# Mutations in an antibody Fv modelled against an archaeal DUF2958 protein

Target, a DUF2958 domain-containing protein from Archaea: MSRKFCDLSSKDLALLPALTFDHSCIGQEIIFMHLYNKKGMNWYLAEYGPISKRFFGFFENKTDGLTSGQCRYEEILAWAKKGPDWEPLIDESWRPVAAGEIPILVEYIKLMILQPDLT

Starting Fv, heavy and light variable domains: VH: EVQLQQSGPELVKPGASVKISCKASGYFFSNLLIHWVKQSHGKSLEWVGYTDDLRNKIGYNQKFKSKATLTLDNSSRTAYMELRSLTSEDSAVYYCVRQILTKKHFGRFYWGQGTTLTVSS VL: DIKMTQSPSSMYASLGERVTITCKASQGISDYLSWFQQKPGKSPKTLIYRTSNLADGVPSRFSGSGSGQDYSLTISSLEYEDMGIYYCLQNYKKPLTFGAGTKLELK

## The site

The site comprised the target's strands around Phe59 and Asp64 to Ser68, a helix bearing Glu107, Tyr108, Leu111 and Met112, and a tail running from Gln115 to Thr119. In the starting design, CDR-H3 lay between the strands and the helix, CDR-H1 met the strands, and CDR-H2 and the light chain reached the tail. Residues are numbered sequentially along each chain, not by an antibody scheme.

All structures and binding effects described here are computational predictions, not measurements. Each mutant was built from, and compared with, the best design so far, called the baseline.

## CDR-L3 and the heavy-chain loops

As far as predicted binding went, light N91L was severely detrimental. Light Asn91, in CDR-L3, had only grazed the target's Pro116 and Leu118, and with leucine there the complex could not be modelled reliably. A bulkier, nonpolar side chain may have fitted poorly, but the contacts did not establish a cause.

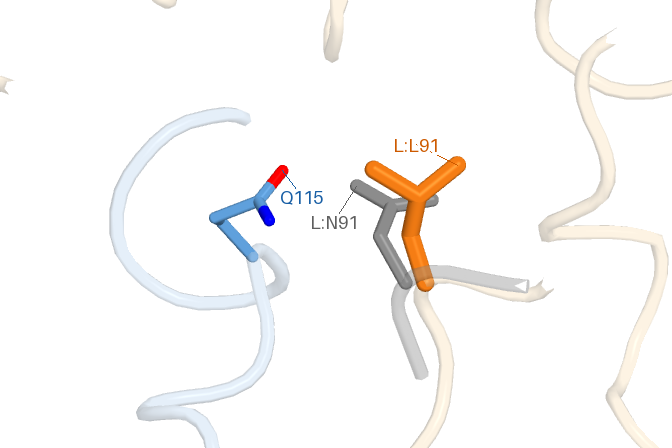
Light N91L near target Gln115, with the mutant laid onto the earlier design's pose; in close-ups the old side chain is gray, the new one orange and the target's residues blue. Dashes in these pictures mark polar contacts in a single prediction; the text goes by what most predictions agree on, which may be fewer bonds.

In a word, the prediction for heavy K57R with heavy T102Y was worse, and by a wide margin. Heavy Lys57 in CDR-H2 had formed a salt bridge with target Asp117, while heavy Thr102 in CDR-H3 had rested against target Asp64 and Thr67. This mutant also lacked a dependable binding geometry. Arginine preserves the charge, so crowding by the tyrosine ring was a plausible explanation, although neither mutation was tested alone.

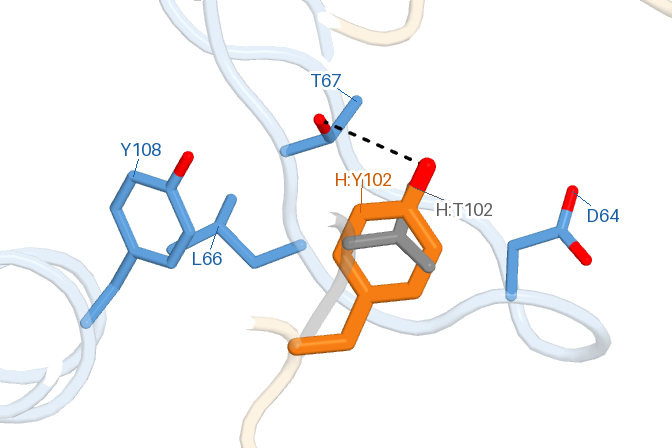
Heavy T102Y beside target Asp64, Leu66, Thr67 and Tyr108.

With heavy K103T, the modelled complex seemed far more tightly bound. Heavy Lys103, in CDR-H3, had made a main-chain hydrogen bond with target Leu66, leaned on Leu66 and Tyr108, and formed a salt bridge with Glu107. Threonine gave up the salt bridge but kept the rest, adding another hydrogen bond to the Leu66 backbone and contact with target Leu111. A short side chain offering both a hydroxyl and a methyl group apparently suited this junction of strand and helix.

Nearby, heavy Asn31 gained a hydrogen bond to target Ser68, and the backbone of heavy Leu101 switched partners from target Tyr108 to Thr67. This mutant became the baseline.

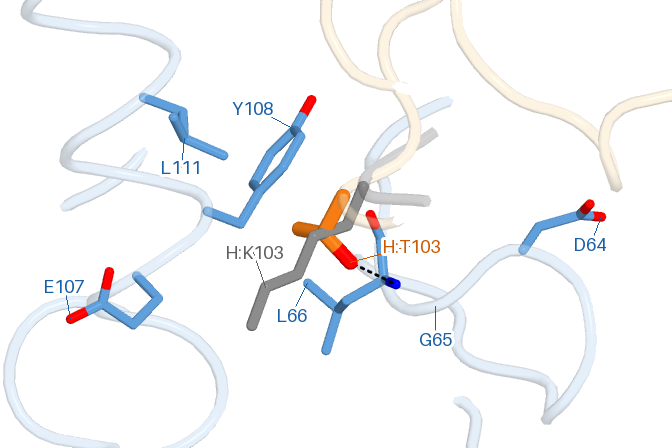
Heavy K103T among target Asp64, Gly65, Leu66, Glu107, Tyr108 and Leu111.

Compared with that baseline, light N91M with light L96F produced much looser predicted binding. In CDR-L3, Phe96 settled against target Leu118, which Leu96 had only brushed in the baseline, whereas Met91 made no lasting contact. Heavy Asn31 lost its hydrogen bond to target Ser68, and heavy Phe106 lost touch with target Met112. The added bulk may have shifted the Fv enough to disturb the heavy chain's fit.

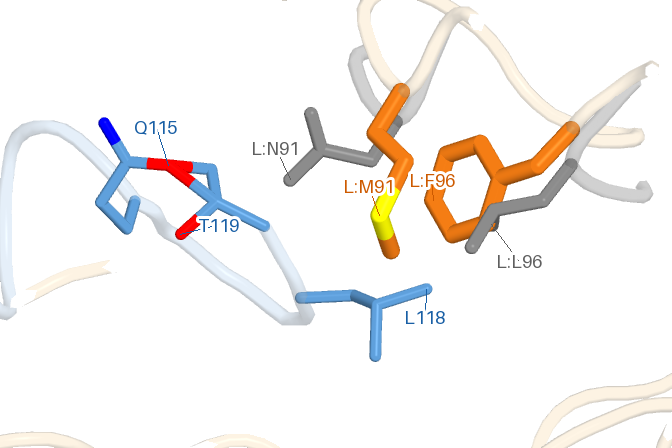
Light N91M and L96F near target Gln115, Leu118 and Thr119.

Heavy T103M with heavy K104Q, assessed against the target, showed a large loss in predicted affinity. Heavy Met103 made main-chain hydrogen bonds with target Asp64 and Leu66 and reached Gly65 and Glu107, but lacked threonine's extra bond to Leu66 and its contact with Leu111. Heavy Gln104 kept its main-chain bond with target Asp64, yet lost lysine's hydrogen bond to the Lys62 backbone and its contact with Gly65. It also removed a positive charge beside an acidic residue. Either mutation could have contributed, and Thr103 and Lys104 were retained.

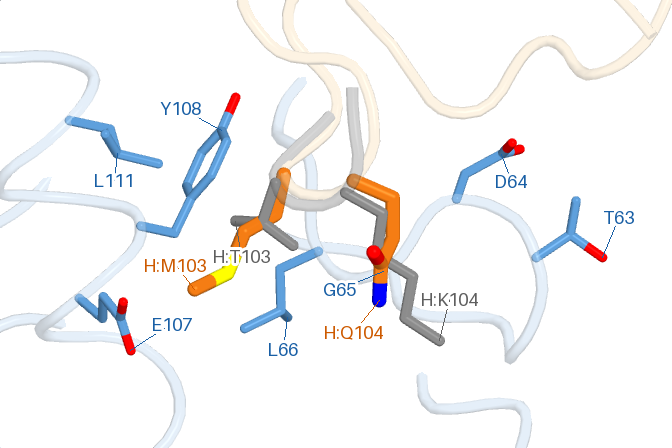
Heavy T103M and K104Q beside target Thr63 to Leu66, Glu107, Tyr108 and Leu111.

## CDR-H1 and CDR-L1

For predicted binding, heavy F28A with heavy S30R was detrimental. In this baseline, heavy Phe28 in CDR-H1 only skimmed target Asp64, and alanine made no stable contact. Arg30 gained a salt bridge with target Glu75 and touched Phe59 and Cys71, but gave up the hydrogen bond from Ser30 to target Thr67. The bonds from heavy Asn31 to target Ser68 and from heavy Leu101 to target Thr67 also disappeared, as did contact between heavy Phe29 and target Phe59. The new ion pair apparently did not compensate for this disruption along the strand.

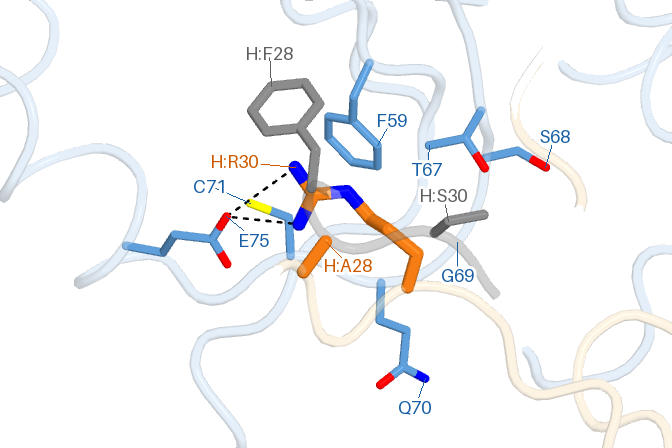
Heavy S30R and F28A near target Phe59, Thr67 to Cys71, and Glu75.

The one-word prediction for heavy F28T was neutral. Threonine exchanged a glancing contact with target Asp64 for equally faint ones with Gln70 and Glu75. Elsewhere, heavy His105 gained a hydrogen bond to target Asp64, and light Lys94 met target Asp117. The ring seemed to contribute little in this baseline, which remained unchanged.

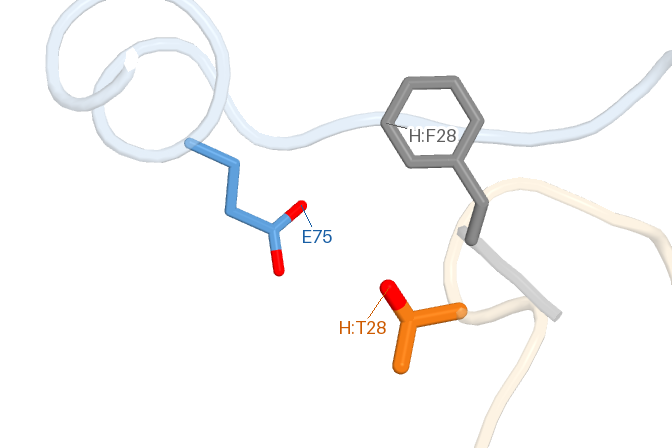
Heavy F28T near target Glu75, with the old binder laid onto the new pose.

With heavy L33Y and light Y32W, the complex was predicted to be more tightly bound. Heavy Leu33 in CDR-H1 had made no persistent contact, whereas tyrosine reached target Gln115. In CDR-L1, Trp32 lost the hydrogen bond from Tyr32 to the target's Leu114 backbone, but covered Gln115 as well as Pro116. Broad aromatic faces pack well against proline and glutamine, which may explain the gain, although the share of each mutation was unknown. Both were carried into the new baseline.

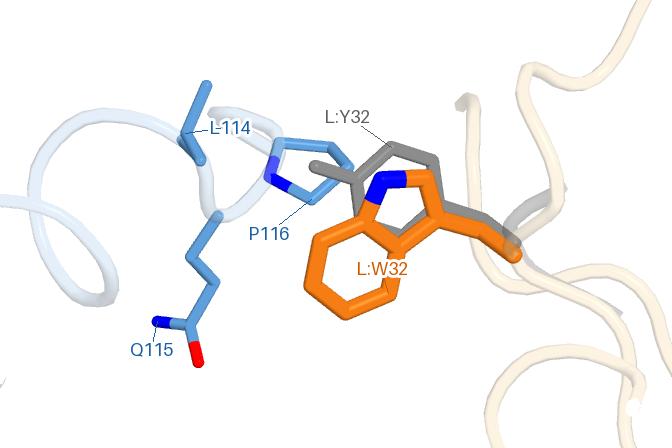
Light Y32W beside target Leu114, Gln115 and Pro116.

## CDR-H1 and the CDR3 loops

Relative to this baseline, heavy F28Y with heavy F106L gave much looser computed binding. Heavy Phe28 now lay against target Phe59, Glu60 and Asn61, and tyrosine left that patch for Glu75. In CDR-H3, Phe106 had spanned target Leu111, Met112 and Gln115, but leucine reached only Leu111. Target Gln115 also lost its contact with heavy Tyr33 and its hydrogen bond from heavy Gln99. Reduced coverage of the helix end was a possible cause, though both mutations altered the packing.

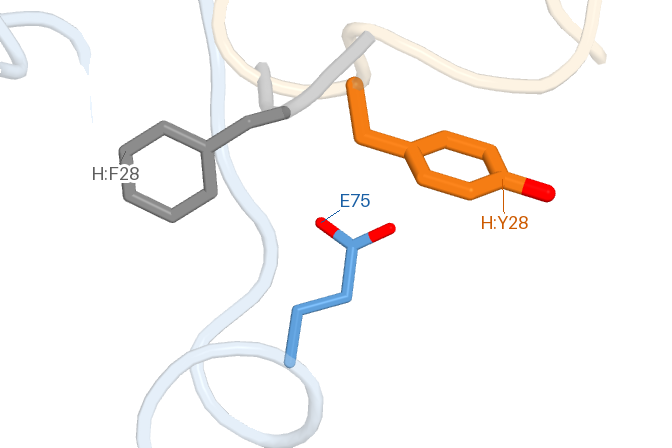
Heavy F28Y near target Glu75, with the old binder laid onto the new pose.

Heavy F28W with light N91G showed essentially no change in predicted affinity. Heavy Trp28 kept the phenylalanine's contacts and added target Met41, while light Gly91 stayed as marginal to target Pro116 and Leu118 as asparagine had been. Heavy Tyr50 gained contact with target Thr119, and heavy Gln99 lost its bond to target Gln115. Both mutations appeared tolerable, unless their effects cancelled, and neither was kept.

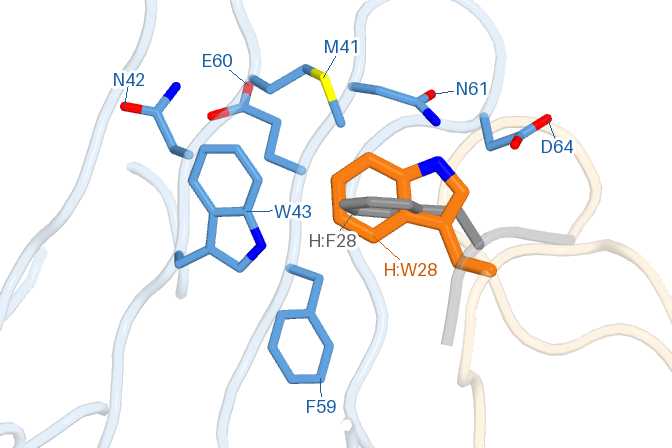
Heavy F28W among target Met41, Asn42, Trp43, Phe59, Glu60, Asn61 and Asp64.

Where predicted binding was concerned, heavy T103F was detrimental. The ring kept contact with target Leu66, Tyr108 and Leu111 and added Gly65 and Glu107, while the main chain gained a bond with target Asp64. However, threonine's additional hydrogen bond to the Leu66 backbone was gone, and heavy Leu101 again bonded to target Tyr108, as it had with lysine or methionine at heavy 103. This single mutation suggested that small size and a hydroxyl mattered more here than broader contact.

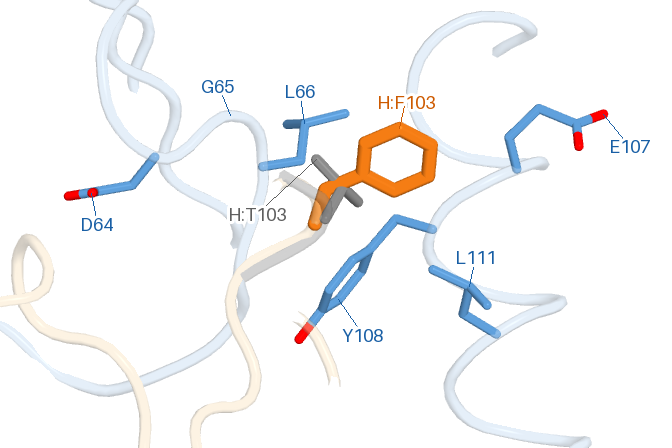
Heavy T103F among target Asp64, Gly65, Leu66, Glu107, Tyr108 and Leu111.

Put briefly, heavy F29E with heavy F106A was predicted to be far worse. Heavy Phe29 in CDR-H1 had nestled against target Phe59, Cys71 and Glu75; glutamate touched only Glu75, bringing two negative charges together. Heavy Ala106, like leucine before it, reached target Leu111 but not Met112 or Gln115. Heavy Ser30 also lost its bond to target Thr67, and heavy Thr103 its contact with target Leu111. Repulsion and lost aromatic packing probably outweighed the new contacts made by CDR-H2.

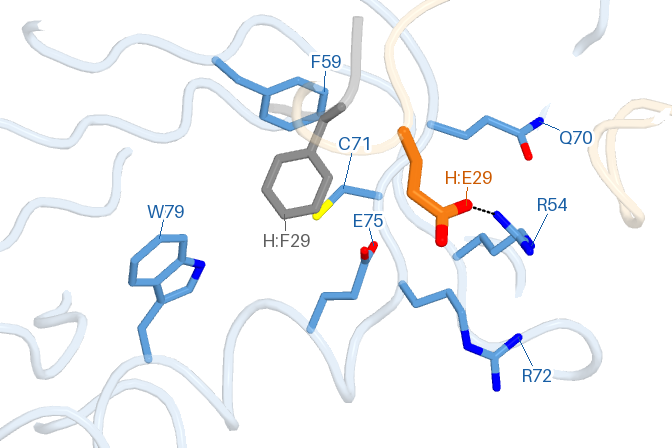
Heavy F29E among target Arg54, Phe59, Gln70, Cys71, Arg72, Glu75 and Trp79.

## CDR-H2 and neighbouring loops

With heavy L54R and light N91D, the modelled complex appeared much more loosely bound. Heavy Leu54 in CDR-H2 had sat against target His23, Ile26 and Phe56, sharing a main-chain hydrogen bond with His23. Arginine abandoned this largely nonpolar patch and bonded to target Gln115 instead. Heavy Ser30 and Asn31 lost hydrogen bonds with target Thr67 and Ser68. Light Asp91 still made only faint contact, so the vacated patch was the more visible explanation, though a cost from the new negative charge could not be excluded.

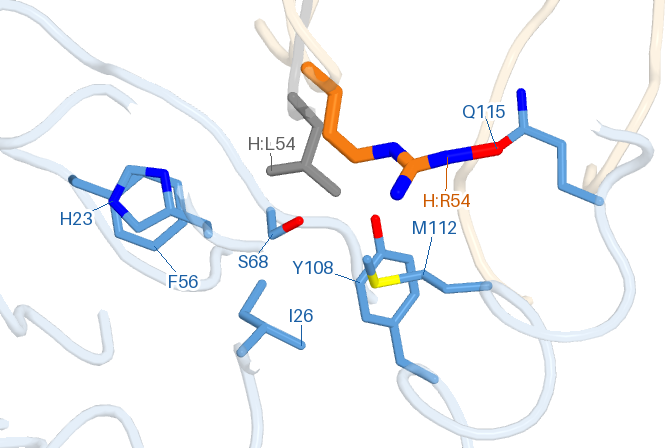
Heavy L54R with target His23, Ile26, Phe56, Ser68, Tyr108, Met112 and Gln115.

Against the baseline, heavy F28Y with light Y92I produced roughly equivalent predicted binding. Heavy Tyr28 again left target Phe59, Glu60 and Asn61, this time without finding a regular partner. In CDR-L3, Ile92 rested on target Pro116, which Tyr92 had merely grazed, and heavy Gln99 lost its bond to target Gln115. Neither mutation was kept. The tolerance of F28Y here pointed to F106L as the likelier cause of the earlier loss, although Ile92 might have masked a cost.

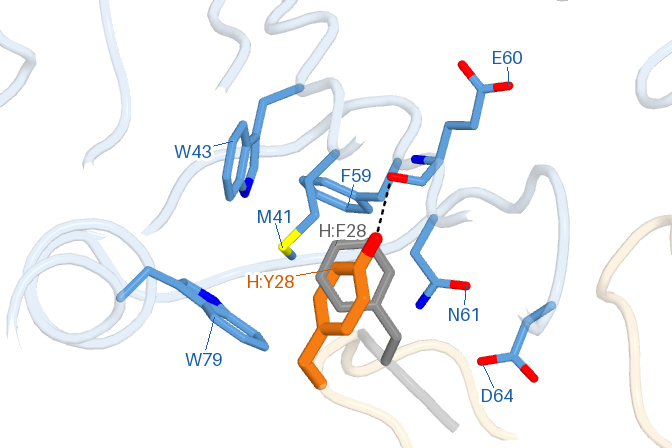
Heavy F28Y near target Met41, Trp43, Phe59, Glu60, Asn61, Asp64 and Trp79.

Heavy F29Y with heavy Y50L showed a gain in predicted affinity. Heavy Tyr29 kept contact with target Glu75 but not Phe59 or Cys71, and Leu50 in CDR-H2 lay against target Leu118 as tyrosine had. The new interactions arose elsewhere. Heavy Asn31 gained a hydrogen bond to the target's Ser68 backbone, and heavy Arg55 traded its bond to the target's Met112 backbone for a salt bridge with Asp117 and a hydrogen bond to Thr119. Heavy Tyr33 lost contact with target Gln115. The benefit may therefore have been indirect, and could not be assigned to either mutation. Both were kept.

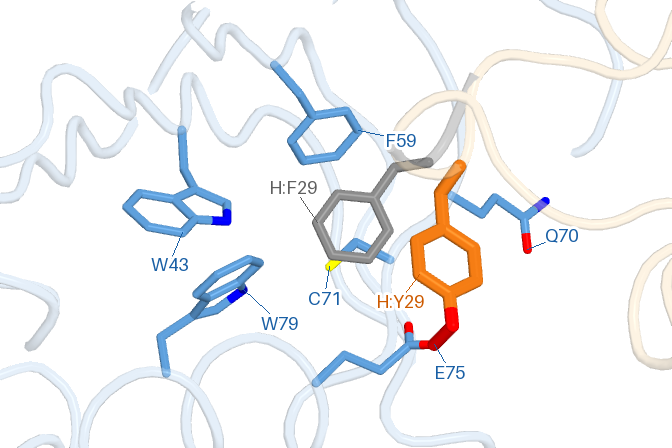
Heavy F29Y near target Trp43, Phe59, Gln70, Cys71, Glu75 and Trp79.

## The complete interface

The best design overall carried heavy F29Y, L33Y, Y50L and K103T together with light Y32W. It was predicted to bind far better than the starting Fv, and its interface was modelled with confidence.

Final Fv: VH: EVQLQQSGPELVKPGASVKISCKASGYFYSNLYIHWVKQSHGKSLEWVGLTDDLRNKIGYNQKFKSKATLTLDNSSRTAYMELRSLTSEDSAVYYCVRQILTTKHFGRFYWGQGTTLTVSS VL: DIKMTQSPSSMYASLGERVTITCKASQGISDWLSWFQQKPGKSPKTLIYRTSNLADGVPSRFSGSGSGQDYSLTISSLEYEDMGIYYCLQNYKKPLTFGAGTKLELK

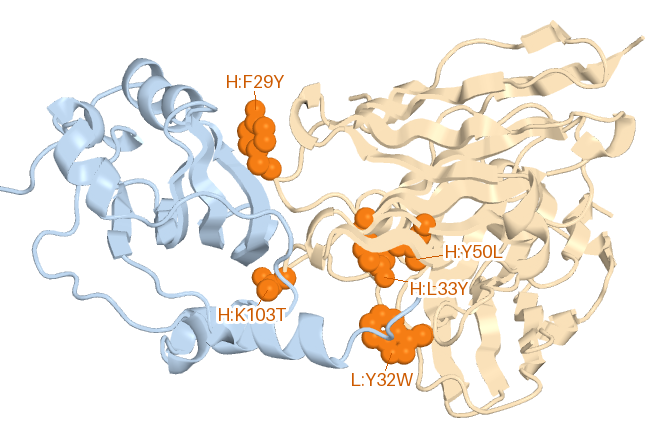
The whole final complex, with the target pale blue, the binder pale orange and side chains that differ from the start shown as orange spheres.

The predictions favored a binder that hydrogen-bonded along the target's Lys62 to Ser68 stretch while covering the nonpolar face of the helix. The clearest preference was for threonine at heavy 103, beside target Leu66, over lysine or phenylalanine. Evidence from paired mutations supported keeping small polar residues at heavy 30 and 102, lysine at heavy 104, phenylalanine at heavy 106 and leucine at heavy 54. Aromatic residues were favored at heavy 29, and jointly at heavy 33 and light 32, with leucine sufficient at heavy 50 against target Leu118. Heavy 28 was comparatively permissive.

The predictions argued against enlarging light 91, crowding heavy 102 or 103, shrinking heavy 106, and placing an acid near target Glu75 or a charge at heavy 54. They also disfavored trading hydrogen bonds with target Thr67 and Ser68 for a new salt bridge.